Q: How does an antibody grip a surface where acidic side chains and lysines lie among exposed hydrophobic groups? That is the problem posed by this site on an Immunity protein 63 domain-containing protein from Weeksellaceae.

Target: MESQKLEIQINELADKIDVPLGLIPKINEANDYAKPFIDVGVGDIFYYVIRECGVEYERILYKDKDELLYRIFKDITFEMVANDELKNRNNHQDFRIILFKKQEELMRLLDDHWGGLIKSENDKYME

Starting antibody Fv: VH: EVQLVESGGGLVQPGGSLRLSCAASGFTDSIKSFHWVRQAPGKGLEWVAGIFLNNGFIYYADSVKGRFTISADTSKNTAYLQMNSLRAEDTAVYYCARFPGPSEDKNSYWGQGTLVTVSS VL: DIQMTQSPSSLSASVGDRVTITCRASQFIDSSTLAWYQQKPGKAPKLLIYGASSLASGVPSRFSGSGSGTDFTLTISSLQPEDFATYYCQQQFGYPPTFGQGTKVEIK

Modelled complex:
């Protein structure tokens, strides 16, 4: 029930920015590659499970679905823009500036407040 | 009824140019991506290019990078493949396709293909 | 690039036979990105299986898919006359999306 609703939300957001199918995290199922997945707990709590080299590295508790979704799509959009830059590299520009600008654009397409959040976070790395 | 229709194939000399079109119709929501896949006579399937309409990302196979340009006109639900500097190895049936996606339509849609022959 | 290698490249079988086709990826891929297609001469490919194991709409239940990681299998439980075709696996895990070289299933 709650996991089905979350899956629908993730897929609807993913469609808004054309997320590659392989970047979408699985729910209640460890994936067969070392990417994050989501465990839905009892009482509408969520764990964002991060794996490293096929081994569980971190399990982050979320009680707020909007905070979970922000984190999921922060990670997804970062991968999308990093992969795009590797395929279409522009040798004459600062990689971080391009990456952060593209990531902000994708996050604003999902939610304008998320665009503001990611911009604020990324601006700290440019100080 | 969901339909993809290719057009613009034909006979062209090496070094020539050709423009393919793929018209989409019958989708209940906006089409999100177009892919071109080609198949040389007696050979397997080779992905050529893809365009994603929401994020604007464009990808090319290495074999066509710099020679082919994919584009789309969203007001017409139509994608295009501009093929320049054509070579004999570009001879193939060119399919327009949509691959299975994450949310709504988990089907794949393919046109019937348009033949491109590059020959002297 | 992720290479998809099918085995066998061709086979001969009789109506009613159980047919198994394998597809191996050159690296681990997410099962959600693996599809199987059927193509008959002069026709466009038709989707059979998406997400490694999910049957596409309108596809007979004699078709099934399985596997994960690098090894995937398409099975036809009882071959029918209309199943003589070439079969392709495809990955969408990485760009470029790639297809296997194909497996031709012929009448014995």
């Amino acid at each position: 029930m709650e996991s089905q609703k979350l899956e629908i939300q993730i897929n609807e957001l993913a469609d808004k920015i054309d997320v590659p199918l392989g970047l979408i995290p699985k729910i209640n199922e460890a994936n067969d590659y070392a990417k994050p997945f989501i465990d839905v707990g009892v009482g509408d709590i969520f764990y964002y499970v991060i794996r490293e080299c096929g081994v569980e590295y971190e399990r982050i508790l979320y009680k707020d679905k909007d905070e979970l979704l922000y984190r999921i799509f922060k990670d997804i959009t970062f991968e999308m823009v990093a992969n795009d830059e590797l395929k279409n590299r522009n040798n004459h520009q600062d990689f971080r500036i391009i990456l952060f600008k593209k990531q902000e654009e994708l996050m604003r397409l999902l939610d304008d407040h998320w665009g503001g959040l990611i911009k604020s976070e990324n601006d700290k790395y440019m100080e | 009824e969901v339909q993809l229709v290719e057009s613009g194939g034909g006979l062209v000399q090496p070094g020539g140019s050709l423009r393919l079109s793929c018209a989409a119709s019958g989708f209940t929501d906006s089409i999100k991506s177009f892919h071109w896949v080609r198949q040389a006579p007696g050979k397997g399937l080779e992905w050529v290019a893809g365009i994603f309409l929401n994020n604007g990302f464009i990808y090319y196979a290495d074999s066509v990078k710099g020679r082919f340009t994919i584009s789309a006109d969203t007001s017409k639900n139509t994608a295009y493949l501009q093929m320049n500097s054509l070579r004999a190895e570009d001879t193939a049936v060119y399919y327009c396709a949509r691959f299975p996606g994450p949310s709504e339509d988990k089907n794949s849609y393919w046109g019937q293909g348009t033949l491109v022959t590059v020959s002297s | 690039d992720i290479q998809m290698t099918q085995s066998p490249s061709s086979l001969s079988a009789s109506v009613g036979d159980r047919v198994t086709i394998t597809c191996r990826a050159s690296q681990f891929i997410d099962s959600s990105t693996l599809a199987w297609y059927q193509q008959k001469p002069g026709k466009a490919p038709k989707l059979l299986i998406y997400g490694a194991s999910s049957l596409a709409s309108g596809v007979p239940s004699r078709f099934s898919g399985s596997g994960s990681g690098t090894d995937f299998t398409l099975t036809i439980s009882s071959l029918q006359p209309e199943d003589f075709a070439t079969y392709y696996c495809q990955q969408q895990f990485g760009y470029p999306p790639t297809f296997g070289q194909g497996t031709k299933v012929e009448i014995k």

A: It has to offer partners to the polar groups it buries while covering the greasy ones. All structures and binding effects here are computed from modelled interfaces, not measured. Numbering is sequential along each chain. Antibody residues carry VH or VL, and the rest belong to the target.

Q: The first step combines VH S30G, I31G and N55S with VL S32D. VH Asn55 hydrogen-bonds to the backbone of Ile17 and Asp18, VL Ser32 grazes Leu21, and the other two have no steady contact. What happens?

A: Predicted binding is stronger, and this becomes the current lead. VL Asp32 forms a salt bridge with Lys26, VH Ser55 keeps a backbone hydrogen bond to Asp18, and VH Phe57 gains packing on Val81 and Leu106. The charge pair plausibly helps, though four replacements share the credit.

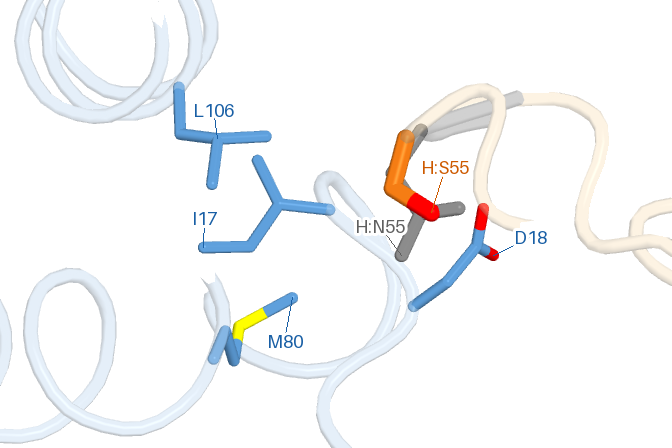
VH N55S beside Ile17, Asp18, Met80 and Leu106, with the old side chain gray, the new one orange and target residues blue. Each close-up shows one of several predicted models, with close polar atoms joined by dashes; the text follows the consensus of the predictions, so the two can differ.

Q: Next come VH I58V, Y59L and S103T. VH Ile58 and Tyr59 brush Asn88 and Lys87, while VH Ser103 hydrogen-bonds to Asp15.

A: The predicted loss is large. VH Leu59 packs on Lys87, but VH Thr103 meets Asp15 without a hydrogen bond, and VH Asn54 loses one to Asp18. Leaving these carboxylates with fewer partners may be the cost.

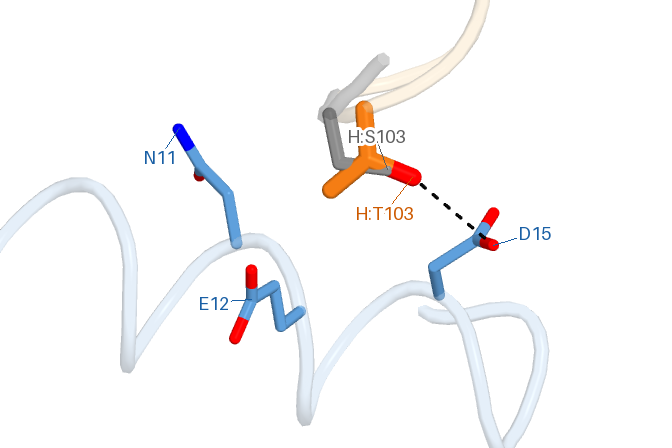
VH S103T with Asn11, Glu12 and Asp15.

Q: What about VH S103D with VL D30E and F93H? VH Ser103 bonds to Asp15, VL Asp30 pairs with Lys35, and VL Phe93 rests on Gly22 and Tyr33.

A: Predicted binding is far weaker, and no reliable pose emerges. There are no contacts to read, but an aspartate replacing a donor to Asp15 could well be repelled.

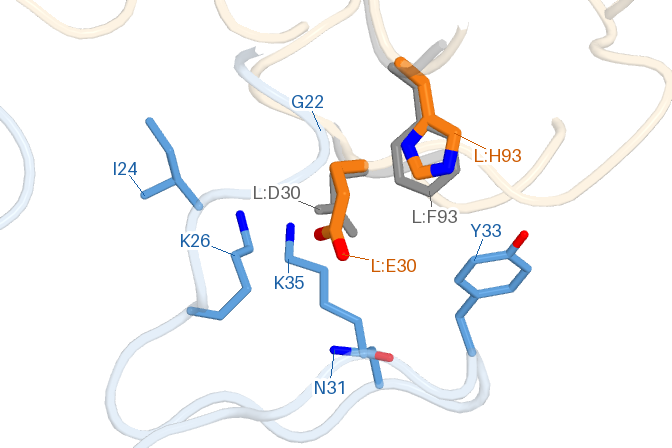
VL F93H and D30E laid onto the earlier pose, near Gly22, Lys26, Tyr33 and Lys35.

Q: And VH K32N and F52H with VL Y95D? VH Lys32 makes a salt bridge with Asp15, VH Phe52 packs on Asp18, and VL Tyr95 on Pro20.

A: Predicted binding is essentially unchanged, so the current lead stays. The salt bridge goes, VH His52 still covers Asp18, and VL Asp95 makes a backbone hydrogen bond to Lys87. Either the bridge matters little or the changes offset one another.

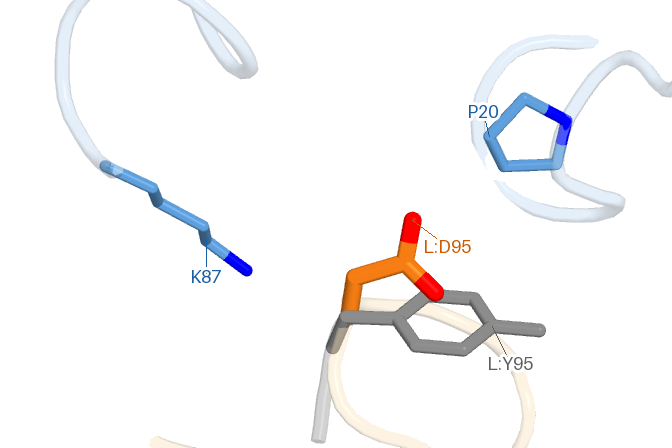
VL Y95D with Pro20 and Lys87.

Q: How do VH P100F and E104R fare with VL F93A? VH Pro100 skims Leu21, VH Glu104 has no steady contact, and VL Phe93 packs on Gly22 and Tyr33.

A: They are expected to enhance affinity, and all three carry forward. VH Phe100 packs on Leu21, while VL Ala93 only grazes Gly22. VH Arg104 finds no steady partner, though a positive charge may suit the nearby acidic helix.

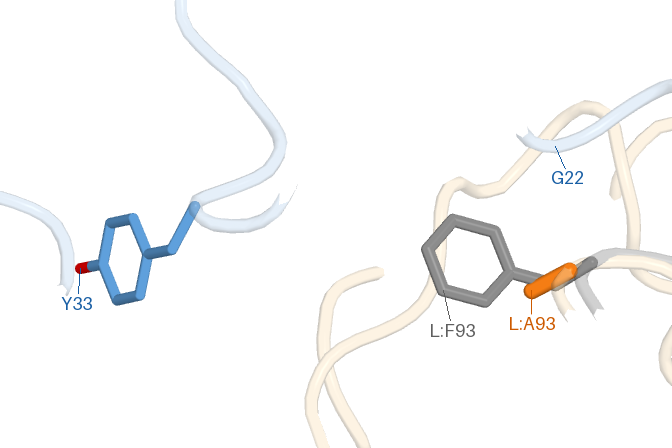
VL F93A with Gly22 and Tyr33.

Q: Now take VH N54Q and S103L with VL A93P. VH Asn54 and Ser103 hydrogen-bond to Asp18 and Asp15 respectively, and VL Ala93 lies lightly against Gly22.

A: This variant is inferior by the score. VH Gln54 keeps the backbone bond to Asp18 but loses the other, VH Leu103 can only pack on Asn11 and Asp15, and VL Pro93 brushes Pro20 and Leu21. A new salt bridge from VL Asp1 to Lys87 apparently cannot make up for the lost bonds.

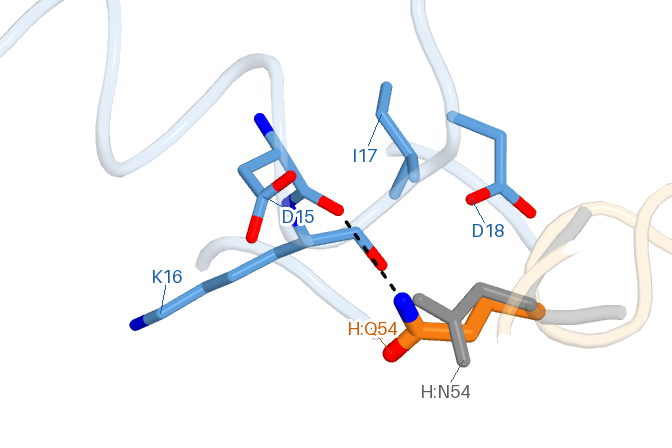
VH N54Q with Asp15, Lys16, Ile17 and Asp18.

Q: What follows from VH F52I and Y59L with VL I29V? VH Phe52 lies against Asp18, while VH Tyr59 and VL Ile29 just reach Pro20 and the target's Asp32.

A: A large predicted loss, with no dependable pose. Since histidine is tolerated at VH 52, a flat ring may fit there better than a branched chain, although the other replacements could contribute.

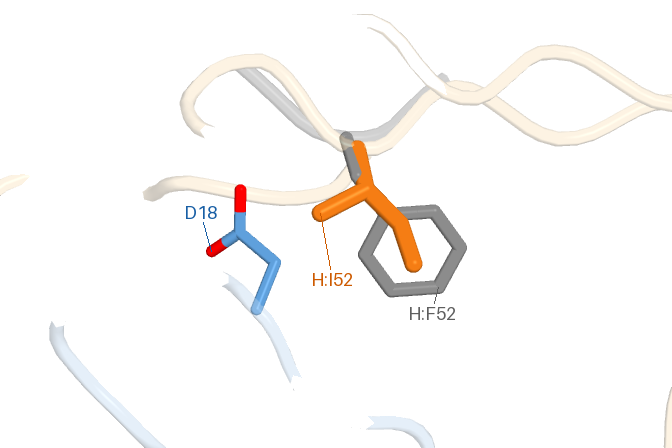
VH F52I laid onto the earlier pose, beside Asp18.

Q: Then there are VH F52L, L53I and Y59G. VH Phe52 covers Asp18, VH Leu53 grazes it, and VH Tyr59 brushes Pro20.

A: Predicted binding is again much weaker, and the complex cannot be placed with confidence. Both this step and the previous one remove the rings at VH 52 and 59, so their roles cannot be separated.

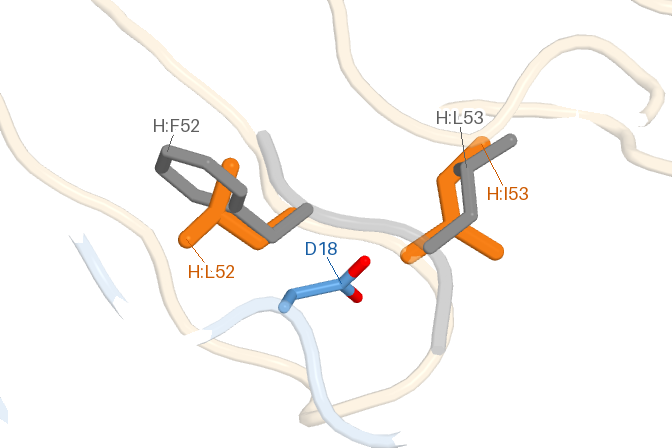
VH F52L and L53I laid onto the earlier pose, next to Asp18.

Q: Suppose VH F100P and VL A93F restore the original residues, alongside VL P97Y. VH Phe100 packs on Leu21, VL Ala93 grazes Gly22, and VL Pro97 has no steady contact.

A: The result is superior by the score and becomes the current lead. VL Phe93 packs on Gly22 with a backbone-to-backbone hydrogen bond, VH Pro102 gains Ala14, and VL Tyr95 packs on Pro20. This design differs from the first step's only by VH Arg104 and VL Tyr97, so that pair accounts for the net gain. Neither grips the target, which suggests an effect through charge or loop shape.

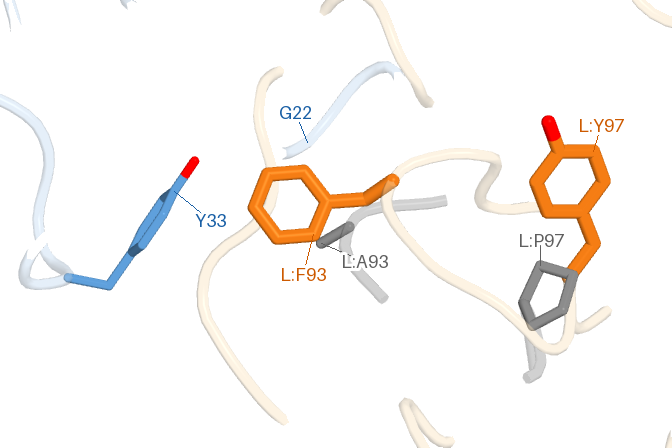
VL A93F and P97Y with Gly22 and Tyr33.

Q: What of VH F57K and P102G with VL F93W? VH Phe57 covers Met80, Val81 and Asp84, VH Pro102 sits among Asn11, Ala14, Asp15, Leu21 and Ile24, and VL Phe93 holds Gly22.

A: They are expected to reduce affinity sharply. The pose shifts, VH Gly102 keeps only a light touch on Leu21, and VL Trp93 packs without the backbone bond. VH Lys57 gains a salt bridge with Asp84, probably a poor trade for so much nonpolar contact.

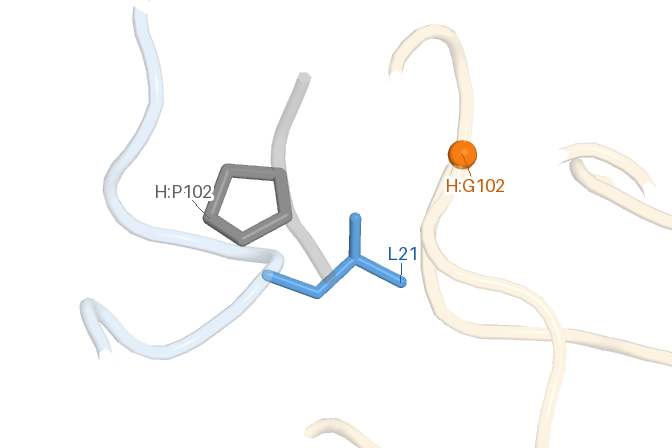
VH P102G near Leu21, with the old binder laid onto the new pose.

Q: Consider VH G31L, S55V and R104N with VL F28W. VH Ser55 has its backbone bond to Asp18, VH Arg104 skims Asp15, and the other two lack steady contacts.

A: Predicted binding is weaker. VH Val55 packs on Ile17 and Leu106, and VL Trp28 on Asn31, Tyr33 and Lys35. However, VH Val55 lacks the Asp18 bond, VH Asn54 loses its bond to the Asp15 backbone, and VH Pro102 leaves Asp15 and Leu21. Packing at the rim seems to come at the centre's expense.

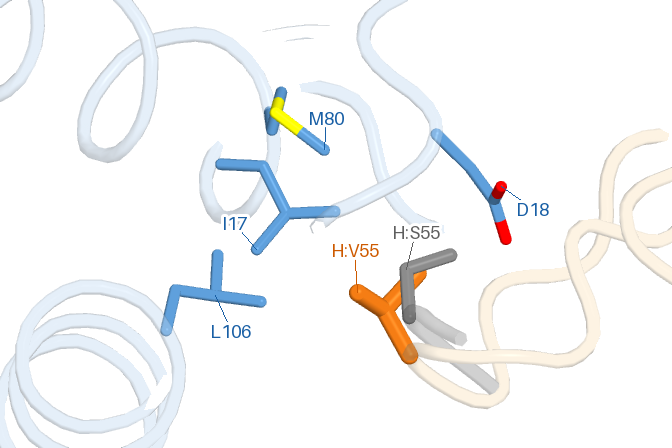
VH S55V with Ile17, Asp18, Met80 and Leu106.

Q: And VH L53T, G101S and R104S with VL D32S? The three VH residues lightly touch Asp18, Asp15 or Leu21, and VL Asp32 pairs with Lys26.

A: That brings a predicted loss. The light VH contacts persist, but the salt bridge disappears, VL Phe93 releases Gly22, and VL Asp30 sits near the like charge of the target's Asp32. This fits the idea that the Lys26 pairing helps position the VL loops.

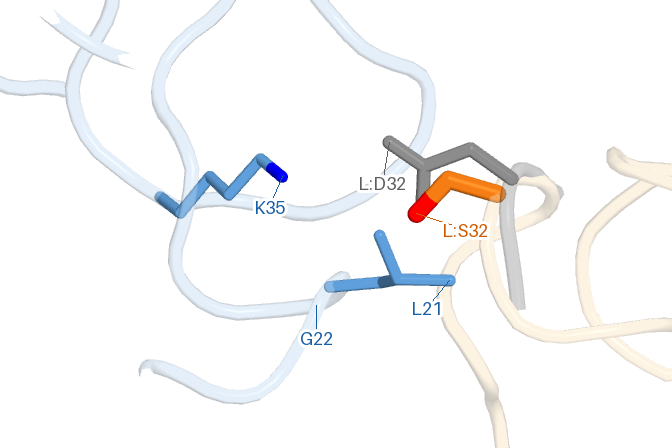
VL D32S near Leu21, Gly22 and Lys35, with the old binder laid onto the new pose.

Q: How about VH G101P and R104Y with VL Q92F and F93R? VL Phe93 packs and bonds at Gly22, while the others only graze Asp15 or Leu21.

A: By the score, this is far inferior. VL Arg93 and Phe92 make only glancing contacts, and VL Tyr95 leaves Pro20. A looser hold on this target loop may contribute, but alanine at VL 93 appears in an earlier lead, so losing that ring is unlikely to explain everything.

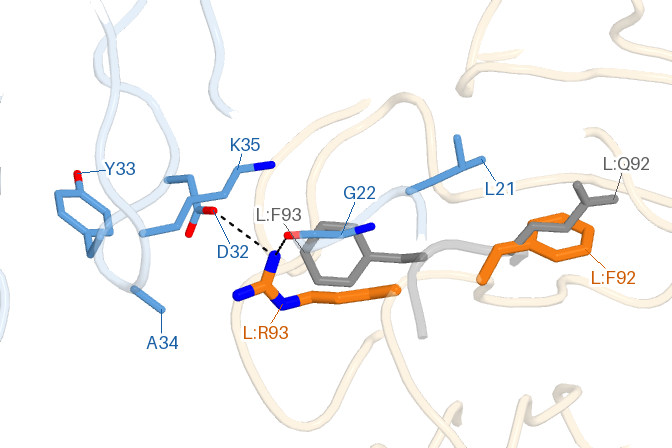
VL F93R and Q92F with Leu21, Gly22, Tyr33 and Lys35.

Q: Another step makes VH S55G, F57Y, Y59W and S103Y. The serines bond to Asp18 and Asp15, VH Phe57 covers Met80, Val81 and Asp84, and VH Tyr59 brushes Pro20.

A: Affinity is expected to fall steeply. In a shifted pose, VH Tyr57 packs on Met80 and Leu106, VH Trp59 on Asn83, and VH Tyr103 on Asn11. Both serines' bonds go, as do those from VH Asn54 to Asp15 and Asp18. The larger rings may push the binder off these polar anchors.

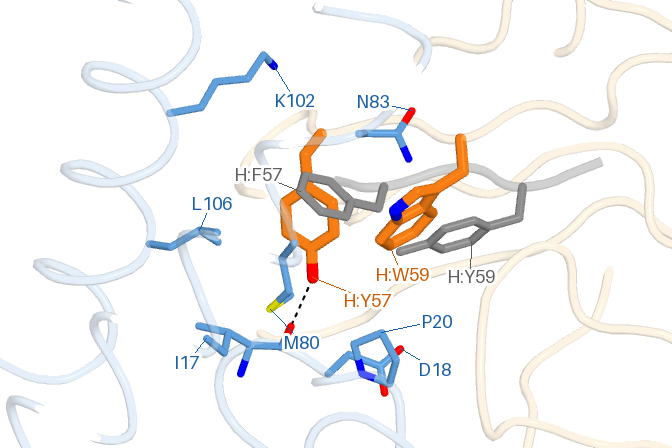
VH F57Y and Y59W with Asp18, Met80, Asn83 and Leu106.

Q: What if VH L53V accompanies VH S103D and VL D30E? VH Leu53 grazes Asp18, VH Ser103 bonds to Asp15 and packs on Asn11 and Glu12, and VL Asp30 touches Lys26.

A: Predicted binding is much weaker. VL Glu30 bonds to Asn31 and pairs with Lys35, but VH Asp103 loses the Asp15 bond and lies close to Glu12, and VL Phe93 loses its Gly22 bond. Repulsion is a likely cause, though VH S103D never appears without VL D30E.

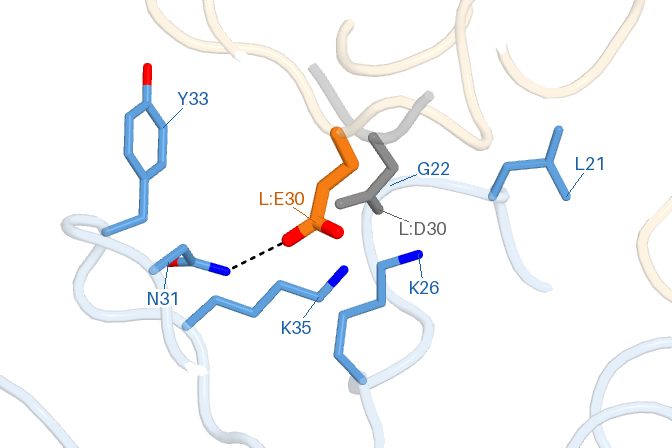
VL D30E with Lys26, Asn31, Tyr33 and Lys35.

Q: And VH G31A, L53M and F57K? VH Gly31 has no steady contact, VH Leu53 skims Asp18, and VH Phe57 lies across Met80, Val81 and Asp84.

A: The predicted loss is large, and no trustworthy pose results. Both variants with VH Lys57 fare badly, consistent with this patch preferring a hydrophobic ring.

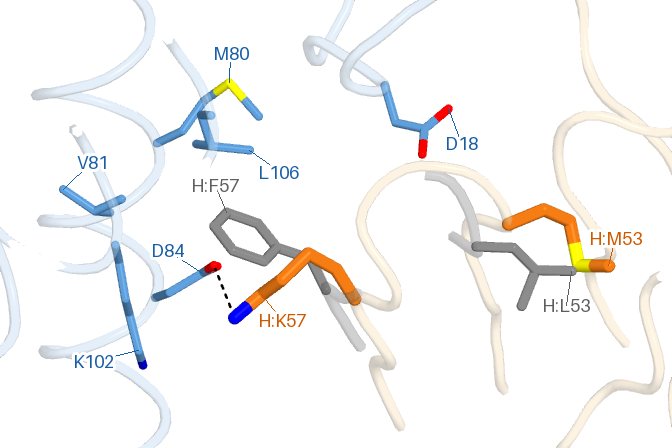
VH F57K and L53M with Asp18, Met80, Val81 and Asp84.

Q: Which design is best overall?

A: The lead from the ninth step, with VH S30G, I31G, N55S and E104R plus VL S32D and P97Y. Its predicted binding is far stronger than the starting design's, and its interface is modelled with confidence.

Final Fv: VH: EVQLVESGGGLVQPGGSLRLSCAASGFTDGGKSFHWVRQAPGKGLEWVAGIFLNSGFIYYADSVKGRFTISADTSKNTAYLQMNSLRAEDTAVYYCARFPGPSRDKNSYWGQGTLVTVSS VL: DIQMTQSPSSLSASVGDRVTITCRASQFIDSDTLAWYQQKPGKAPKLLIYGASSLASGVPSRFSGSGSGTDFTLTISSLQPEDFATYYCQQQFGYPYTFGQGTKVEIK

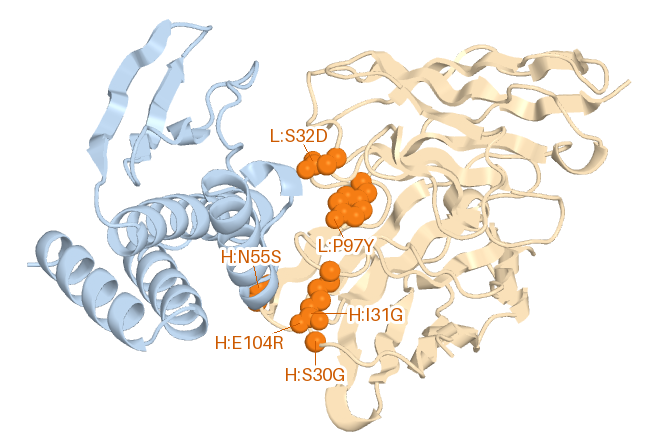
The whole final complex, with the target pale blue, the binder pale orange and side chains that differ from the start as orange spheres.

Q: So what does this target want from a binder?

A: The predictions favor small, neutral hydrogen-bonding residues at Asp15 and Asp18, supplied by VH Asn54, Ser55 and Ser103, with a flat ring at VH 52. They favor nonpolar cover from VH Phe57 on Met80 and Val81, and from VH Pro102 on Ala14, Leu21 and Ile24. In VL, they favor Asp32 opposite Lys26, Thr33 on Leu21 and Phe93 on Gly22, while VH Arg104 and VL Tyr97 appear to help indirectly.

They disfavor acid or extra bulk at VH 103, lysine at VH 57, stripping the rings from VH 52 and 59 together, and new rim contacts that cost central hydrogen bonds. Because the replacements come in groups, each preference for a single position remains an inference.